# A nanobody against a helix-turn-helix DNA binding domain protein

A phenylalanine stood out on one helix of the target, a helix-turn-helix DNA binding domain protein, with the nanobody's CDR3 loop gathered around its ring.

Target sequence: MNERAQFLVKYLADQHGIGITEDIAREDISTQVDRVAERMRIGRQAAKYYVTEDYLRKFGDFVANAIREAQAADPRRGLRAVPPAD

Starting nanobody: EVQLVESGGGLVQPGRSLTLSCAASGFTISSIAMGWYRQAPGKQRELVAAILQHITIYADSVKGRFTISRDNAKNSIYLQMNSLRPEDTALYYCAIKVREFWLGFAIEGEWYWGQGTQVTVSS

Predicted complex (target, then binder):
């Protein structure tokens, strides 16, 4: 888990210019392990084998895109709950 | 159906604090982008704070004063606003985008927005 967290921190910094701490990366990876375990209905230890470096590269890209979208969000998409100005 | 219910806005004096809350219902997702946006009259809407899993981002104008947090058990997000200033006056609304990632698949849903809660900072 520590080596995976360090990988994710380095990947985000190198590939996307995004800085996170190892503690945050460890929490994010733990959440991904839990998601795999839940979705595949397997134990958490077994789910860890699916969270490879290749998985983490794709996850890092997903996170970076989510951050960019949040910063550039077009609220008109999905504005169903925003009341009209009048 | 997805519903977002905001609360916690009001009229406060400069330097005071408020906590905004946004309760979500109609779905359960562990890896969603959730955020607070604000819009003052005559201005463009701007991101105030966002959280994706455990990563938080803030607008420069609120760093050190505002804190976003999430309580997955209550399916809610919060914005703690400290040291409020008149320029923080705006309609604050929460937004949520259903996002999921596992096994190399990114699943992207629609944005959902609350109706907004007014924050007014005035003497």
């Amino acid at each position: 888990m520590n080596e995976r967290a360090q990988f994710l921190v380095k990947y985000l910094a190198d590939q996307h210019g995004i800085g996170i701490t190892e503690d945050i990366a460890r929490e994010d990876i733990s959440t991904q392990v839990d998601r795999v375990a839940e979705r595949m209905r397997i134990g958490r230890q077994a789910a860890k084998y699916y969270v490879t470096e290749d998985y983490l590269r794709k996850f890092g890209d997903f996170v970076a895109n989510a951050i960019r979208e949040a910063q550039a969000a077009d609220p008109r998409r999905g504005l169903r709950a925003v009341p009209p100005a009048d | 159906e997805v519903q977002l219910v905001e609360s916690g806005g009001g009229l406060v004096q400069p330097g005071r604090s408020l906590t905004l809350s946004c309760a979500a219902s109609g779905f359960t997702i562990s890896s969603i982008a959730m955020g607070w946006y604000r819009q003052a009259p005559g201005k463009q809407r701007e991101l105030v704070a966002a959280i994706l899993q455990h990563i938080t981002i803030y607008a420069d104008s609120v760093k050190g004063r505002f804190t976003i947090s999430r309580d997955n058990a209550k399916n809610s997000i919060y914005l703690q606003m400290n040291s409020l200033r008149p320029e923080d006056t705006a309609l604050y609304y929460c937004a949520i985008k259903v996002r999921e990632f596992w096994l190399g698949f990114a699943i992207e849903g629609e944005w959902y927005w609350g109706q907004g809660t007014q924050v007014t900072v005035s003497s």

Numbering runs sequentially along each chain and follows no antibody scheme. The phenylalanine, target F62, shared a nonpolar face with F59, V63, A66 and I67, bordered by acidic D28 and E69 and basic R35 and R39. Each round applied swaps to the template, the best design up to that point. All structures and outcomes described here were computed, and none was measured in a laboratory.

## Round 1: R to A at position 99

Binder R99, in CDR3, lay against target F62 and A66 and formed a salt bridge with E69. The swap to alanine was predicted to leave binding essentially unchanged, and the template stayed. A99 touched only target F62, and binder W111 lost its hydrogen bond to E69, suggesting that these polar links brought little net benefit.

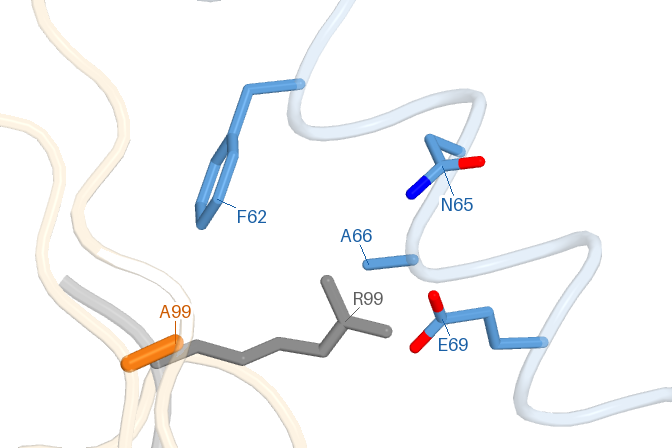
R to A at position 99, with the old side chain gray, the new one orange, and target F62, A66 and E69 blue. Dashes in these pictures mark polar contacts in a single prediction; some don't hold up in repeat predictions, and the text doesn't count them.

## Round 2: E to D at position 100

Binder E100, in CDR3, formed salt bridges with target R35 and R39. With aspartate swapped in, the nanobody was expected to bind much like the template, which was retained. The shorter acid still reached both arginines, which probably explained the tie.

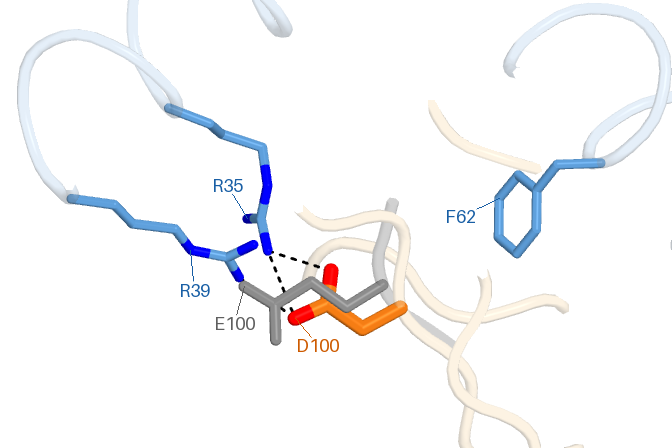
E to D at position 100, beside target R35, R39 and F62.

## Round 3: L to R at position 52

Binder L52, in CDR2, rested on target V63 and A66. Against the template, the arginine variant was far weaker in predicted binding and was discarded. It could not be placed reliably on the target, so its contacts were unknown. A long, charged side chain was probably a poor match for this nonpolar patch.

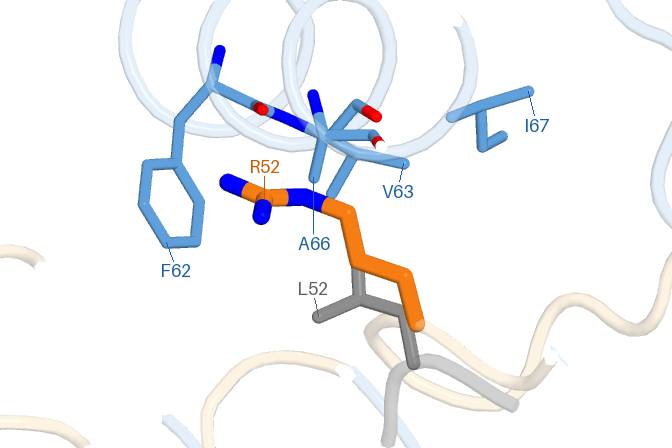
L to R at position 52, overlaid on the template's pose near target F62, V63, A66 and I67.

## Round 4: L to V at position 52 and W to V at position 102

Binder L52 touched target V63 and A66, while W102, in CDR3, leaned on target R39. Valine at both positions strengthened predicted binding, and the variant became the template. V52 touched target I67 as well as V63 and A66, and V102 still met R39. A compact, branched side chain may have fitted the helix face better, but neither swap could be credited separately.

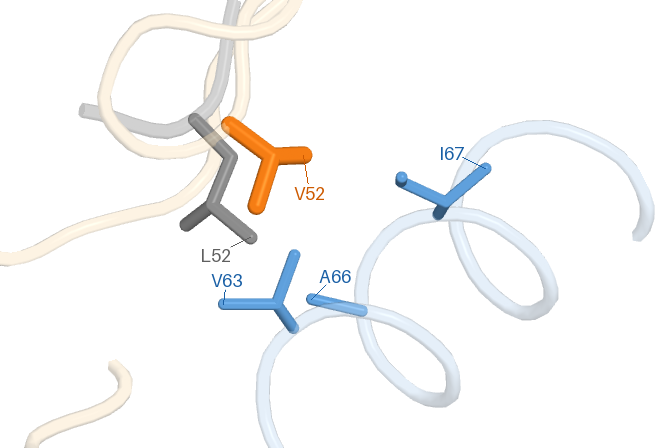
L to V at position 52, beside target V63, A66 and I67.

## Round 5: I to V at position 57 and R to K at position 99

Binder framework residue I57 contacted target I67 and Q71, and binder R99 spanned target F62, A66 and E69. With valine and lysine swapped in, modelled binding ended up about the same, so neither was kept. V57 only grazed target I67, while K99 preserved the arginine's packing and salt bridge. Contacts from binder I55 to target I67 and the hydrogen bond from binder W111 to target E69 disappeared, apparently at little cost.

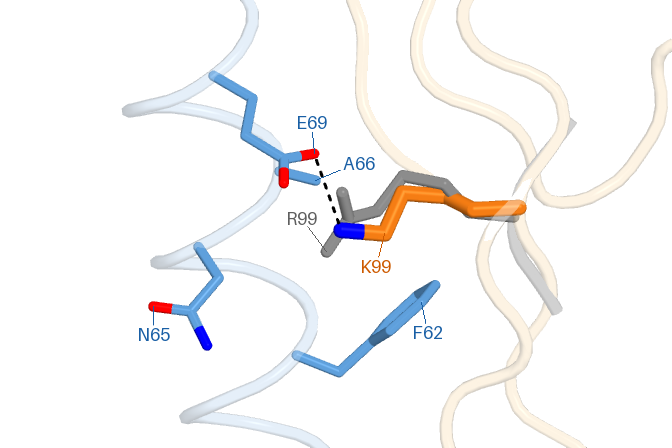
R to K at position 99, beside target F62, A66 and E69.

## Round 6: Y to E at position 112

Binder Y112, in CDR3, had no lasting contact with the target. Against the template, glutamate was roughly equivalent in predicted binding and was not adopted. E112 also stayed clear of the target, which likely explained the tolerance, although hydrogen bonds appeared from binder S31 to target R35 and from the backbone of binder L103 to target Y55.

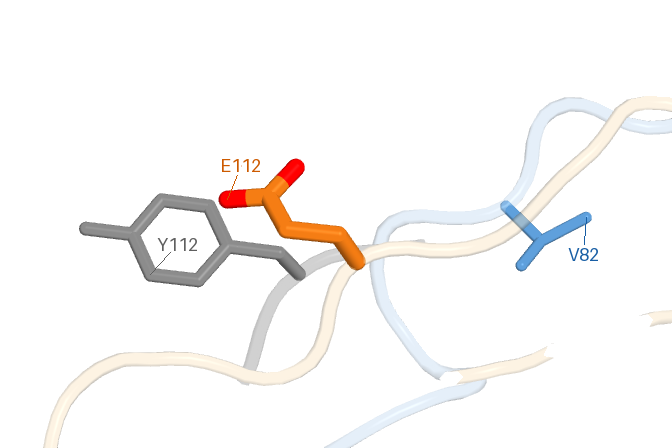
Y to E at position 112, shown with target V82.

## Round 7: V to W at position 52

Binder V52 sat on target V63, A66 and I67. The swap to tryptophan weakened computed binding, and valine stayed. W52 lay on target F59, F62 and V63 instead. Binder Q53 lost touch with F59, and binder H54 lost its packing and backbone hydrogen bond with target D28. The bulky ring seemed to have displaced its CDR2 neighbours.

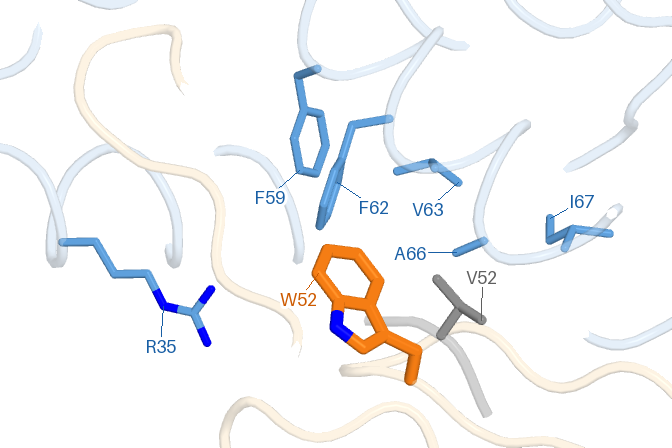
V to W at position 52, beside target F59, F62, V63, A66 and I67.

## Round 8: R to Y at position 99

Binder R99 covered target F62 and A66 and paired with E69. With tyrosine in its place, the nanobody was predicted to bind like the template, which stood. Y99 kept the packing and hydrogen-bonded to E69, while binder W113 gained contact with target R77. A positive charge at position 99 therefore appeared dispensable.

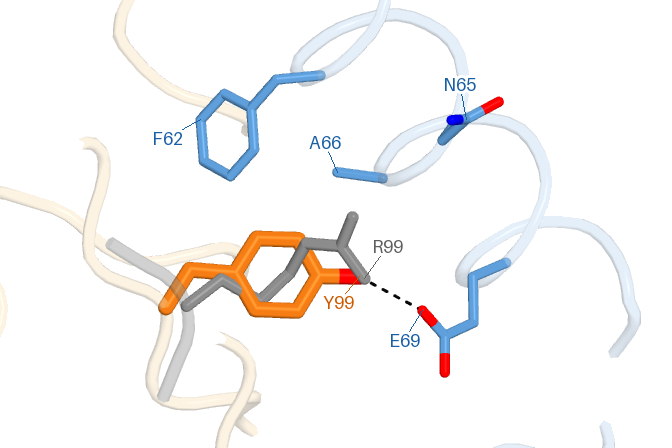
R to Y at position 99, beside target F62, A66 and E69.

## Round 9: W to F at position 111

Binder W111, in CDR3, pressed against target E69 and hydrogen-bonded to it. Compared with the template, phenylalanine gave similar modelled binding and was set aside. F111 kept the packing but could not donate the hydrogen bond. Binder E100 also lost its bridge to target R39, and binder W113 left target P75. None of the lost contacts seemed decisive.

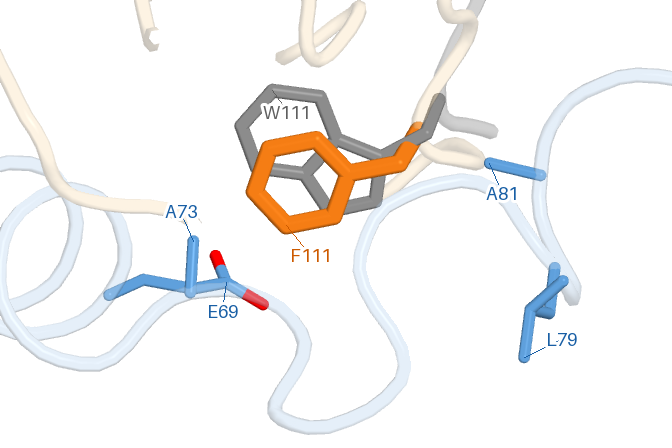
W to F at position 111, beside target E69, A73 and L79.

## Round 10: S to T at position 31

Binder S31, in CDR1, only brushed target R35. The swap to threonine left predicted binding about the same and was not carried forward. T31 made no persistent contact, as might be expected of a position at the rim of the interface.

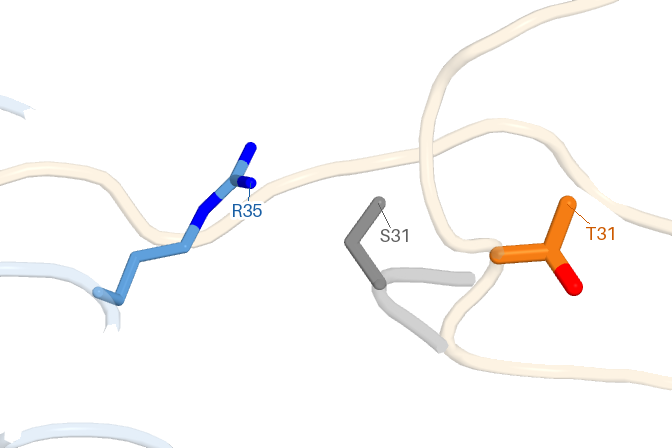
S to T at position 31, shown with target R35.

## Round 11: Q to E at position 53

Binder Q53, in CDR2, lay against target F59. With glutamate swapped in, the nanobody ended up a stronger predicted binder and became the template. E53 kept the F59 contact and formed a salt bridge with target R35, which also gained a hydrogen bond with binder S31. The attraction presumably outweighed repulsion from nearby target D28. Since glutamate and glutamine are nearly alike in shape, charge was the likely cause.

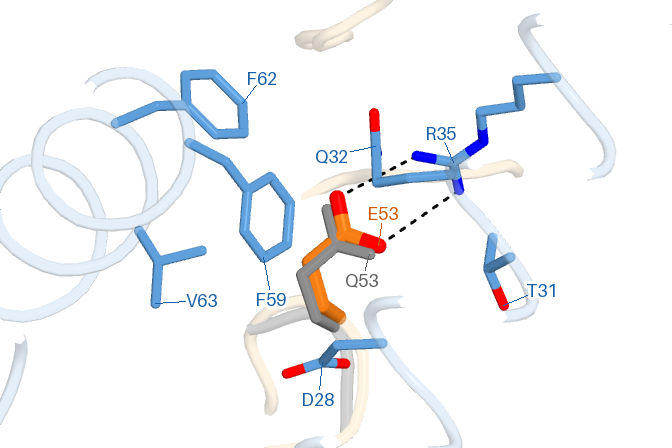
Q to E at position 53, beside target D28, R35 and F59.

## Round 12: A to L at position 33 and E to V at position 108

Binder A33, in CDR1, scarcely reached target A66, and binder E108, in CDR3, sat near the like charge of target E69. Against the template, the leucine and valine pair was about equivalent in computed binding and was not kept. L33 reached target A70, V108 made no lasting contact, and binder R45 met target P75. Binder E100 lost its bridge to target R39, so gains and losses may have cancelled.

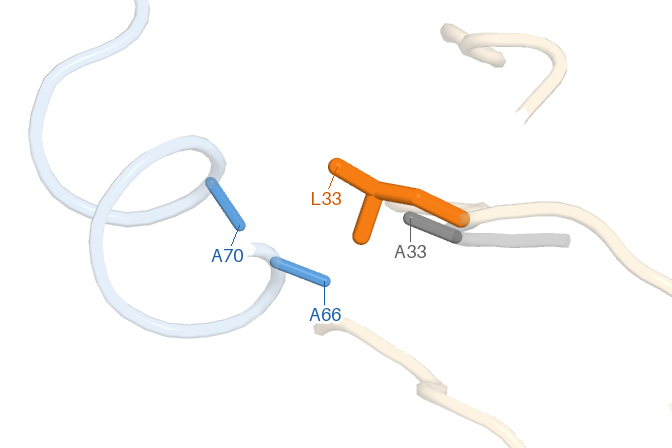
A to L at position 33, beside target A66 and A70.

## Round 13: E to D at position 100

In the current template, binder E100 bridged only to target R39. The swap to aspartate left expected binding essentially unchanged, and glutamate remained. D100 lost the bridge and merely skimmed target F62, suggesting that this ion pair contributed little.

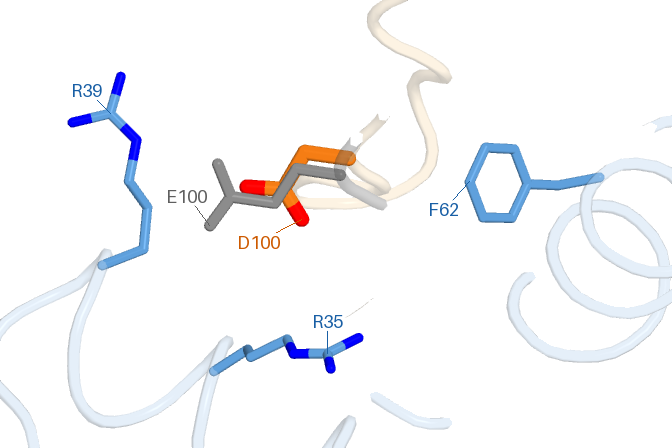
E to D at position 100, shown with target R35, R39 and F62.

## Round 14: E to D at position 100 and E to P at position 110

Binder E100 paired with target R39, while E110, also in CDR3, lightly touched target R80. With aspartate and proline swapped in, predicted binding ended up level with the template, which was retained. D100 held the bridge this time, and P110 grazed target L79. Both positions appeared peripheral to recognition.

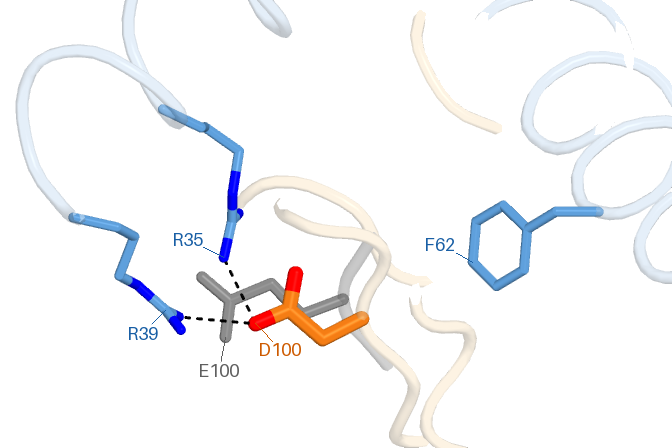
E to D at position 100, near target R35, R39 and F62.

## Round 15: H to F at position 54

Binder H54, in CDR2, rested on target E27 and D28 and hydrogen-bonded to D28 through both side chain and backbone. Against the template, phenylalanine was weaker in predicted binding and was dropped. F54 kept the packing but lost the hydrogen bonds. A ring alone was apparently insufficient here, since a covered carboxylate generally needs a polar partner to replace water.

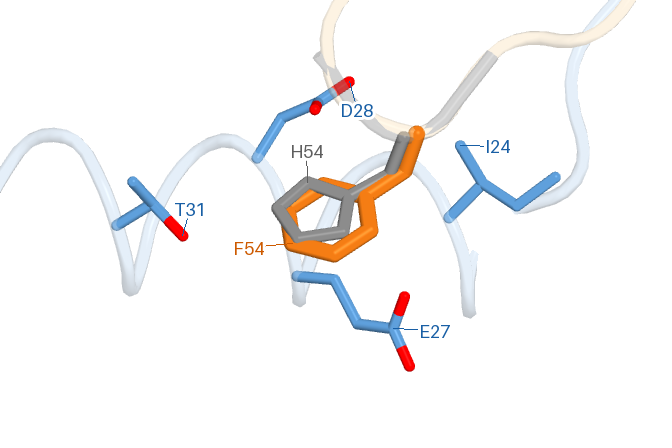
H to F at position 54, beside target I24, E27, D28 and T31.

## Round 16: R to A at position 99

Binder R99 still lay on target F62 and A66 and bridged to E69. The swap to alanine strengthened modelled binding and was carried forward. A99 touched only target F62, binder W111 gained contact with target A70, and binder S31 lost its hydrogen bond to target R35. The same swap had been neutral in round 1, before V52, E53 and V102 were present, so its value may have depended on that background. The contacts did not clearly explain the gain.

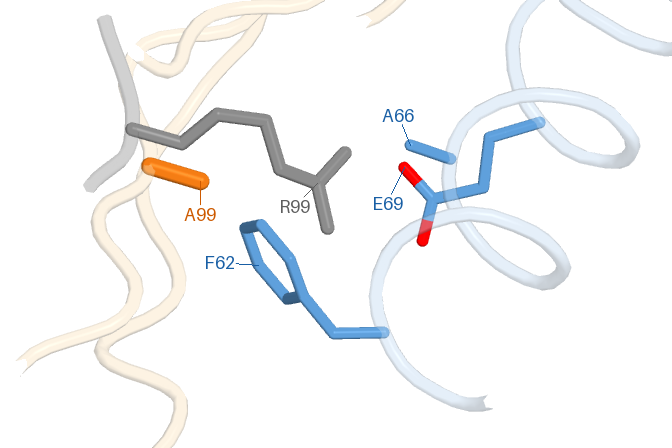
R to A at position 99, beside target F62, A66 and E69.

## Round 17: K to S at position 97 and F to W at position 101

In CDR3, binder K97 formed a salt bridge with target E69, and binder F101 nestled among target Y55, K58, F59 and F62. With serine and tryptophan swapped in, the nanobody ended up a weaker predicted binder, and the template stayed. S97 had no stable contact, whereas W101 touched the same residues as F101. Binder A99 left target F62, and binder W111 lost its hydrogen bond to E69. The missing charge, the larger ring or both could have been responsible.

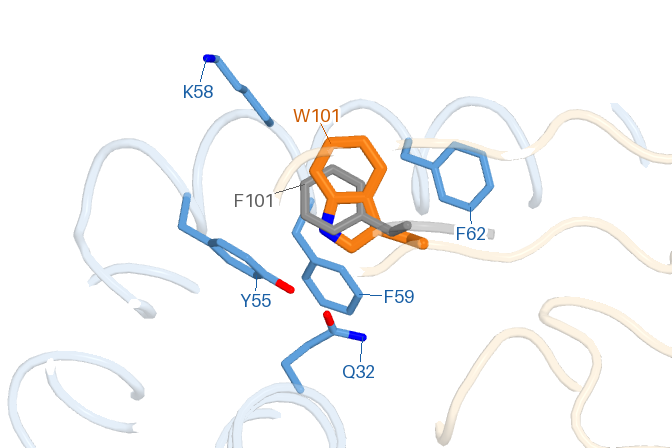
F to W at position 101, beside target Y55, K58, F59 and F62.

## The resulting design

The best design was the template from round 16. It carried L to V at position 52, Q to E at position 53, R to A at position 99 and W to V at position 102. Its predicted binding was far better than that of the starting nanobody, with moderate confidence in the modelled interface.

Final nanobody: EVQLVESGGGLVQPGRSLTLSCAASGFTISSIAMGWYRQAPGKQRELVAAIVEHITIYADSVKGRFTISRDNAKNSIYLQMNSLRPEDTALYYCAIKVAEFVLGFAIEGEWYWGQGTQVTVSS

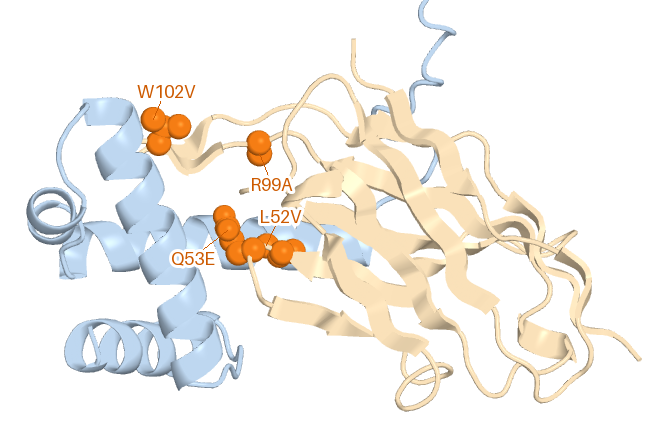
The final complex, with the target pale blue, the binder pale orange, and side chains that differ from the start as orange spheres.

## What this target wants from a binder

The predictions favor a CDR2 that matches the target's change from nonpolar to charged surface. That means a compact hydrophobic residue at binder position 52 against target V63, A66 and I67, an acid at 53 facing target R35, and a hydrogen-bonding histidine at 54 on target D28.

In CDR3, the favored design places binder F101 among target Y55, F59 and F62, and binder K97 opposite target E69, although these two were only changed together. Alanine is preferred at position 99 alongside the other retained swaps, and valine suffices at 102. Binder L103 and framework residues Y37, L47 and W113 extend the interface, but were never varied.

The predictions argue against arginine or tryptophan at binder position 52, phenylalanine at 54, and serine at 97 combined with tryptophan at 101. They are largely indifferent to the swaps tried at 31, 33, 57, 100, 108, 110, 111 and 112. Salt bridges count according to their setting: the predictions favor the one from binder position 53, while those from 99 and 100 appear expendable.